# Reading the interface between a nanobody and a RelE/ParE family toxin

The starting design is a 115-residue nanobody, modelled with all three of its binding loops (CDR1, CDR2 and CDR3) against an archaeal RelE/ParE family toxin from a type II toxin-antitoxin system. Every structure and binding outcome here is computed, and none has been measured.

Target sequence: MFEFDLSDKFRKTLIKLSKKDPIIARAINRKIKEIINRSEEEIHIYKNLMHGLKNLKRVHITEWLIMTFEVDLENKIILFTNIASRDDVYKRK

Starting design: QVQLVESGGALVQPGGSLRLSCAASGFTLSSRLGRWYRQAPGKEREWVAGMNGLWGSTSYEDSVKGRFTISRDDARNTVYLQMNSLKPEDTAVYYCNVLYGRLYWGQGTQVTVSS

Computed backbone of the complex, before any changes:
Amino acid sequence: MFEFDLSDKFRKTLIKLSKKDPIIARAINRKIKEIINRSEEEIHIYKNLMHGLKNLKRVHITEWLIMTFEVDLENKIILFTNIASRDDVYKRK
Amino acid sequence: QVQLVESGGALVQPGGSLRLSCAASGFTLSSRLGRWYRQAPGKEREWVAGMNGLWGSTSYEDSVKGRFTISRDDARNTVYLQMNSLKPEDTAVYYCNVLYGRLYWGQGTQVTVSS
């Protein structure tokens, strides 16, 4: 099992979502648990956010909502970095 | 500025006890992932114990289970490692780290267990 933490940005978004849409917040928590329980071999199943960003992964929470995380295999740690709409995640600004 | 400072390392006899401290400044430790590592001469750095402040869980490397206890004092912004029943193979430099956007490491504190 990976140890993990949440970025400040992630924490703020999750608090807001827990108040507005508890079903989505629970889905995010389930996905976090799924990801941290992957083996080091299995963690590579998750897609990179962008080509060339080997350590920055993404998963869909819903069709429109993406969660991003960084994997540090050397230390066996995952940092959950962001929760955002698919459009917002791929913006360059 | 974010800093971690370890202290409490000493020379002790086998069977003795030590308490290591990892004092954090520049951020609040209370909900962060805190970990202890150690590195003996000529060996790779190895994980010893971890504490997830968000979920309140603790974990230990098998050889230290039941002898070492990780804890946290939020008022002092400090992570501790209580080491009991020390053995010569516990001799190492002990490092703490904390994940706060990236990994921050302390400078290390030397623990020596010898007769």

Residues are numbered sequentially along each chain, without an antibody numbering scheme. In CDR1, binder Arg32 and Arg35 form salt bridges with target Asp8 and Glu3 respectively, while binder Leu33 lies against the target's strands. In CDR2, binder Leu54 and Trp55 both rest on target Phe4. In CDR3, binder Leu99 and Leu103 cover a patch that includes target Ile77 and Leu79.

Each step makes one or more swaps in the baseline, meaning the best binder design so far.

1. Binder Ser59, in CDR2, hydrogen-bonds to target Glu3. If we make S59R, do we lose affinity? Yes, predicted affinity falls, and the baseline stays. The variant has no reliable pose, so contacts cannot explain the loss. Arginine might seem a natural partner for glutamate, but its long, flexible side chain may fit poorly here.

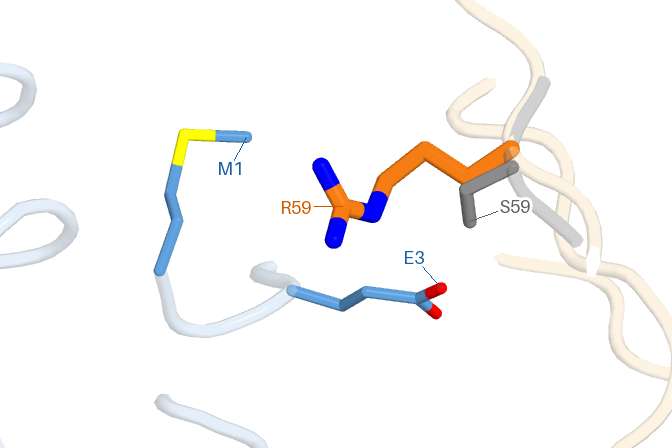
The S59R swap beside target Met1 and Glu3, with the old side chain in gray, the new one in orange and target residues in blue. In every panel, a dashed line is a polar contact in that particular model; the discussion ignores those that don't recur across predictions.

2. Binder Arg32 pairs with target Asp8 but sits near the like charge of target Arg11. Binder Asn52 hydrogen-bonds to the backbone of target Phe4, and binder Leu103 touches target Asn75 and Ile77. Does combining R32S, N52G and L103Y weaken binding? Yes, predicted binding drops sharply, and the binder's placement becomes uncertain. Removing the salt bridge may contribute, though no single swap can be blamed.

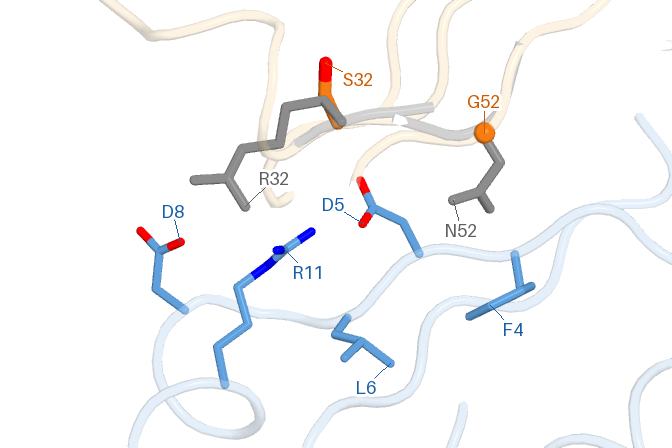
R32S and N52G, overlaid on the baseline pose, near target Phe4, Asp8 and Arg11.

3. Binder Leu33 lies against target Glu3, Asp5 and Ile77. In CDR3, binder Tyr100 only grazes target Asp8, and binder Leu103 meets target Asn75 and Ile77. True or false: L33Q, Y100D and L103F together would cost some binding. True, much of the predicted binding is lost. No dependable pose shows why, but polar glutamine may be a poor substitute for leucine against the strands.

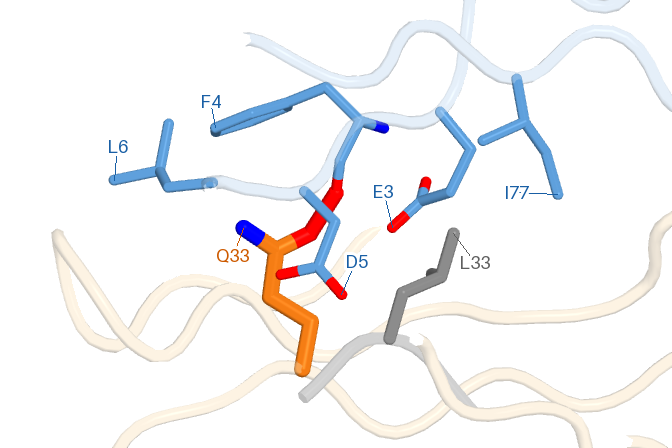
L33Q among target Glu3, Phe4, Asp5 and Ile77.

4. Binder Gly50 brushes target Glu3, binder Leu54 rests on target Phe4 and Leu6, and binder Leu99 covers target Asp5 and Leu79. What is the net effect of G50S, L54N and L99R? A large net loss in predicted binding, with no convincing placement. Two leucines become polar or charged at once, which plausibly spoils their packing against nonpolar side chains.

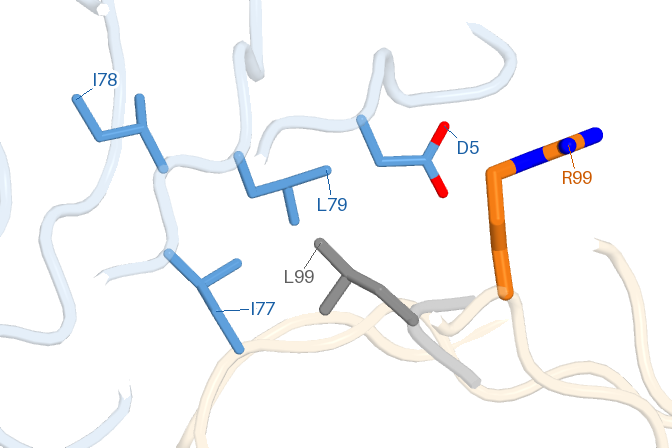
L99R beside target Asp5, Ile77 and Leu79.

5. Binder Asn52 bonds to the backbone of target Phe4, binder Leu54 touches target Phe4 and Leu6, and binder Leu99 touches target Asp5 and Leu79. Does the N52D, L54Y and L99Y variant represent an improvement? Yes, predicted binding improves, and all three swaps enter the baseline. Binder Asp52 rests against target Phe4. Binder Tyr54 keeps the leucine's partners, reaches target Leu14 and hydrogen-bonds to target Asn29, while binder Tyr99 adds target Ile77. Elsewhere, binder Arg32 gains a salt bridge to target Asp5, although some hydrogen bonds disappear, including that from binder Tyr37 to target Asn75. The broader reach of the aromatic rings probably helps, but this step cannot separate the swaps.

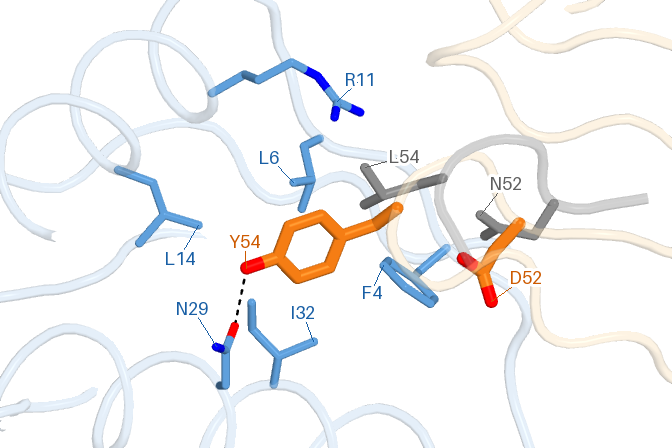
L54Y and N52D with target Phe4, Leu6, Leu14 and Asn29.

6. Binder Ser31 makes a backbone hydrogen bond to target Arg11, and binder Arg32 pairs with target Asp5 and Asp8. Binder Trp55 lies against target Phe4, Asn29, Ile32 and Lys33. If we make S31E, R32N and W55M, do we lose affinity? Yes, computed affinity falls steeply, and no trustworthy pose emerges. Giving up the positive charge, the broad tryptophan ring or both could be responsible.

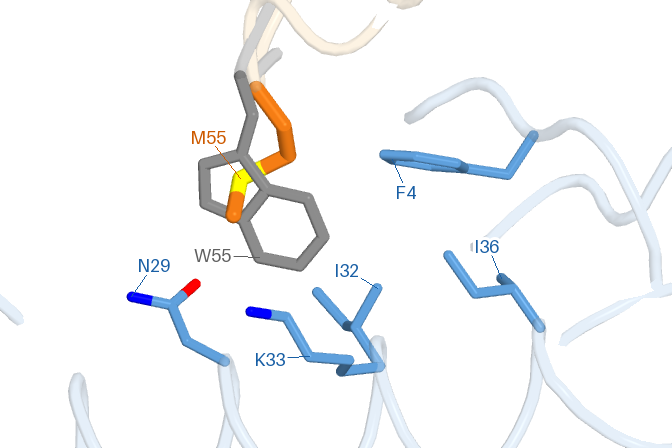
W55M, overlaid on the baseline pose, near target Phe4, Asn29, Ile32 and Lys33.

7. Binder Tyr54 hydrogen-bonds to target Asn29, binder Tyr99 covers target Asp5, Ile77 and Leu79, and binder Leu103 touches target Asn75. Does combining Y54F, Y99F and L103N weaken binding? Yes, modelled binding is far weaker, and the pose is unresolved. Phenylalanine keeps each ring but lacks the hydroxyl, so those hydroxyls may matter, as may the loss of the nonpolar leucine.

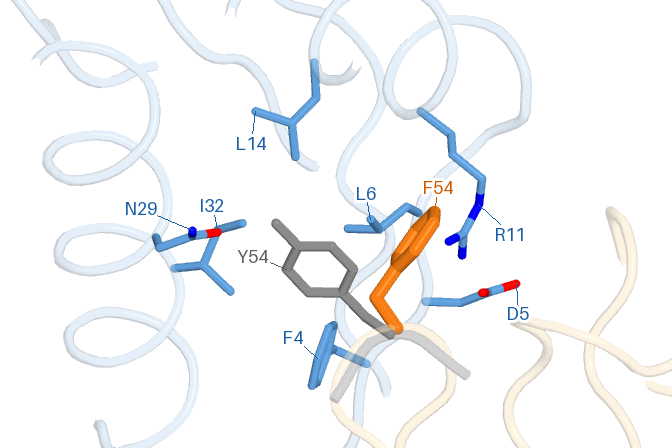
Y54F, overlaid on the baseline pose, near target Phe4, Leu6, Leu14 and Asn29.

8. Binder Leu29 in CDR1 and Ser57 in CDR2 make no lasting contact with the target, while binder Ser31 has its backbone hydrogen bond to target Arg11. True or false: L29V, S31G and S57T would cost some binding. False, predicted binding rises, and all three are carried forward. Binder Gly31 keeps the backbone bond, and the other two still have no steady partner. The contacts do not explain the gain, though a change in loop shape is possible.

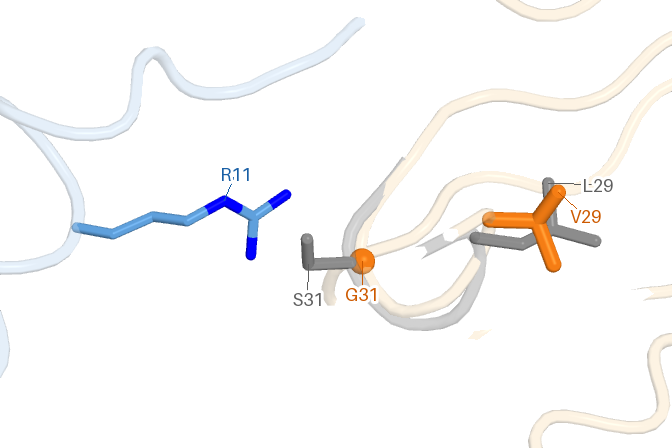
S31G and L29V, shown with target Arg11.

9. Binder Tyr54 spans target Phe4, Leu6, Leu14 and Asn29, hydrogen-bonding to the last. What is the net effect of returning to leucine with Y54L? A large net loss in predicted binding. Leucine keeps the nonpolar partners but no longer reaches target Asn29, which bonds to binder Trp55 instead. Binder Trp47 also loses its hold on target Glu3, and binder Arg35 its bond to the backbone of target Lys76. This lone swap shows that the tyrosine matters, probably because it both fills the space between strand and helix and offers a polar tip.

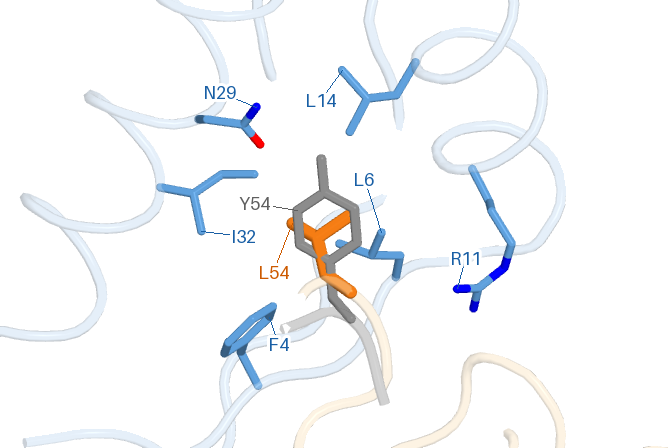
Y54L among target Phe4, Leu6, Leu14 and Asn29.

10. Binder Asp52 sits against target Phe4. Does D52L improve binding? No, it is predicted to be a major regression, with no reliable pose to inspect. Although leucine would seem to suit a phenylalanine neighbour, a small polar residue may be needed to support the shape of CDR2.

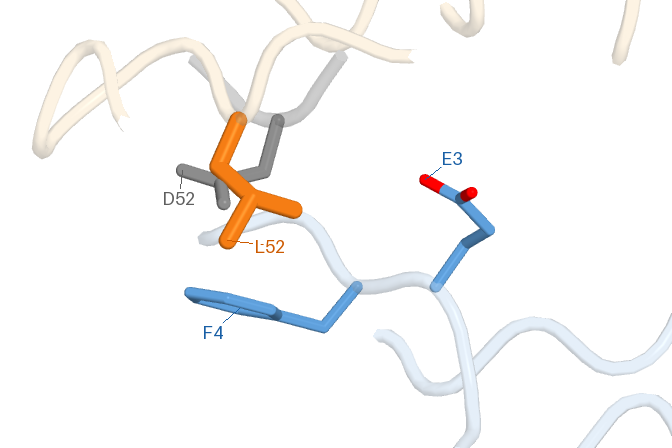
D52L beside target Glu3 and Phe4.

11. Binder Gly53, in CDR2, makes only glancing contact with target Arg11. If we make G53A, do we lose affinity? Yes, expected affinity falls sharply, and the binder has no clear placement. So slight a contact does not account for this. The loop may need a backbone turn that glycine allows, or it may lack room for a methyl group.

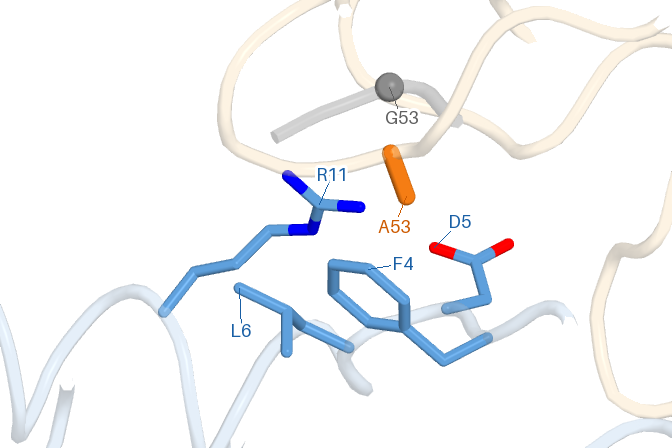
G53A near target Phe4, Asp5, Leu6 and Arg11.

12. Binder Arg35 forms a salt bridge with target Glu3, leans on target Ile77 and hydrogen-bonds to the backbone of target Asn75 and Lys76. Does R35S weaken binding? Yes, predicted binding weakens greatly. Serine manages only a hydrogen bond to target Glu3, and binder Ser59 loses its own bond to that residue. Arginine's charge and length apparently let it hold neighbouring stretches of the target at once.

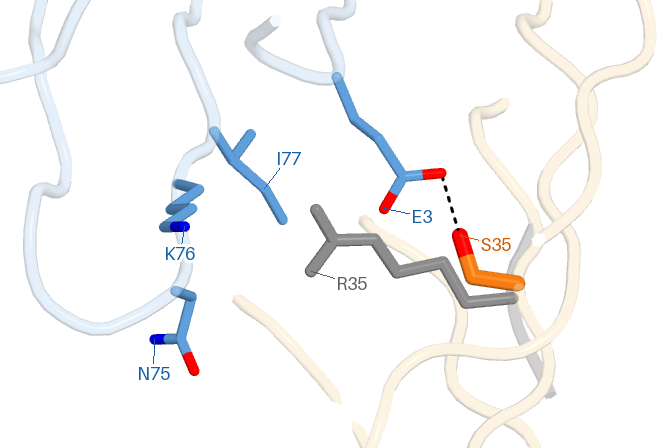
R35S with target Glu3, Asn75, Lys76 and Ile77.

13. Binder Asp52 and Trp55 both touch target Phe4, and the tryptophan also meets the helix around target Ile32. Binder Tyr99 lies on target Asp5 and Leu79. True or false: D52Y, W55F and Y99L would cost some binding. True, the computed loss is large, and the pose is uncertain. Crowding from the first swap or reduced coverage from the others could be the cause.

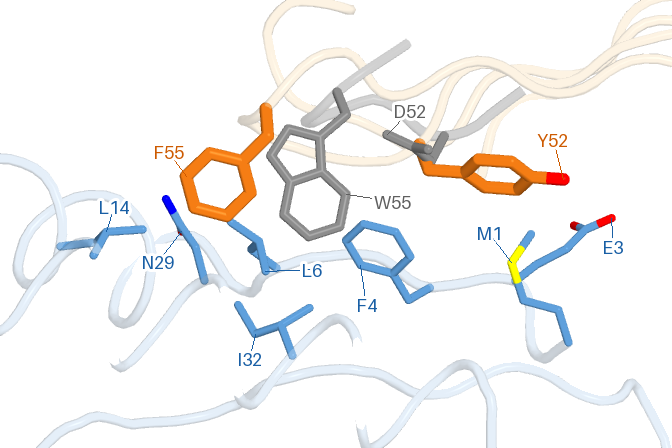
W55F and D52Y near target Glu3, Phe4, Asn29 and Ile32.

14. Binder Leu33 rests on target Glu3, Phe4 and Ile77, binder Gly53 skims target Arg11, and binder Tyr99 meets target Asp5 and Leu79. What is the net effect of L33N, G53D and Y99E? A heavy net loss in modelled binding, with no dependable pose. These swaps remove nonpolar surface and add negative charge near an acidic strand, and either change could hurt.

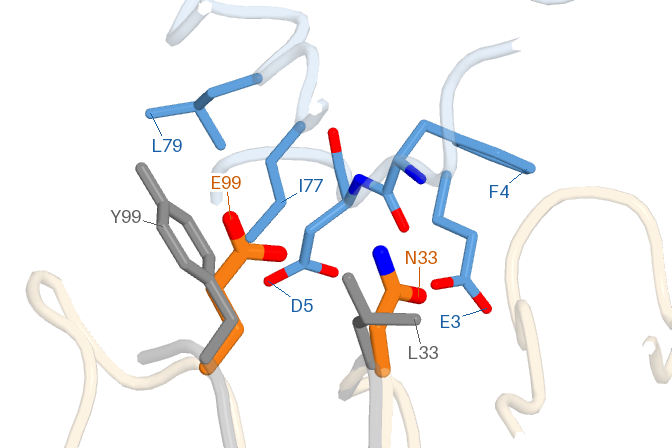
L33N and Y99E, overlaid on the baseline pose, near target Glu3, Asp5, Ile77 and Leu79.

15. Binder Leu33 and Arg35 both engage target Glu3 and Ile77, while binder Asp52 touches target Phe4. Does the L33K, R35S and D52K variant represent an improvement? No, predicted binding is far worse, and the variant cannot be placed reliably. R35S was already costly alone, and adding lysines near the target's acidic residues does not rescue it.

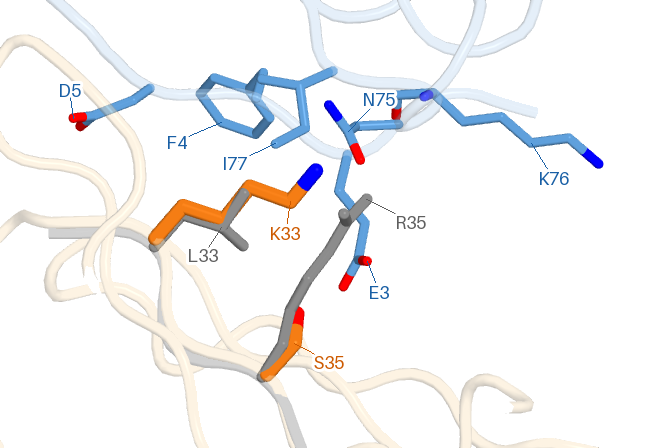
L33K and R35S, overlaid on the baseline pose, near target Glu3, Asp5, Asn75 and Ile77.

16. Binder Ser59 still hydrogen-bonds to target Glu3. If we make S59H, do we lose affinity? No, we gain predicted affinity, and the swap joins the baseline. Binder His59 gives up that bond and settles against target Met1. Binder Trp47 stops packing against target Glu3 but still hydrogen-bonds to it. A compact ring may fit this edge better than arginine did, although arginine was tried on an earlier baseline.

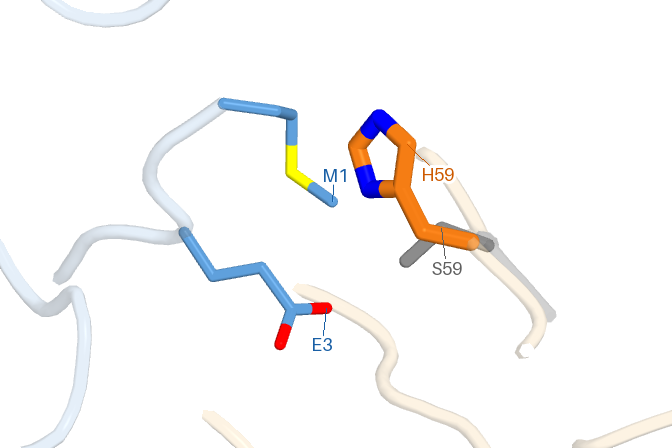
S59H beside target Met1 and Glu3.

The best design overall comes from step 16. It carries L29V, S31G, N52D, L54Y, S57T, S59H and L99Y, has a confidently modelled interface, and is predicted to bind far better than the start.

Final design: QVQLVESGGALVQPGGSLRLSCAASGFTVSGRLGRWYRQAPGKEREWVAGMDGYWGTTHYEDSVKGRFTISRDDARNTVYLQMNSLKPEDTAVYYCNVYYGRLYWGQGTQVTVSS

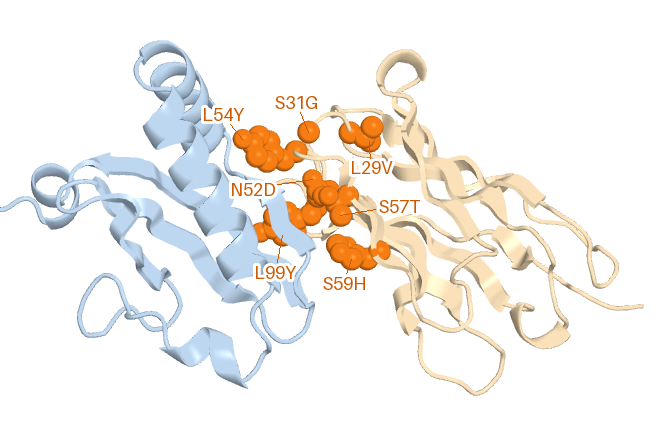
The whole final complex, with the target in pale blue, the binder in pale orange and side chains that differ from the start as orange spheres.

What does this target want from a binder? The predictions favor aromatic side chains over the patch around target Phe4, and positive charge facing target Glu3, Asp5 and Asp8. Single swaps give the clearest support to binder Tyr54, which combines packing with a hydrogen bond to target Asn29, and to binder Arg35, which links target Glu3 to the nearby backbone. They also favor aspartate over leucine at binder position 52, glycine over alanine at 53, and histidine over serine at 59.

Binder Arg32 supplies further salt bridges, while binder Leu33, Trp55, Tyr99 and Leu103 supply nonpolar or aromatic packing. The predictions favor keeping these too, with less certainty, because they were only changed in groups. The same caution applies to binder Val29, Gly31 and Thr57, which helped as a set.

Designs are predicted to fare poorly when they trade the packing residues for small polar or charged ones, shorten the interface arginines, or add bulk at binder positions 52 and 53. Extra positive charge is not enough in itself, and it appears to help only where the side chain also fits.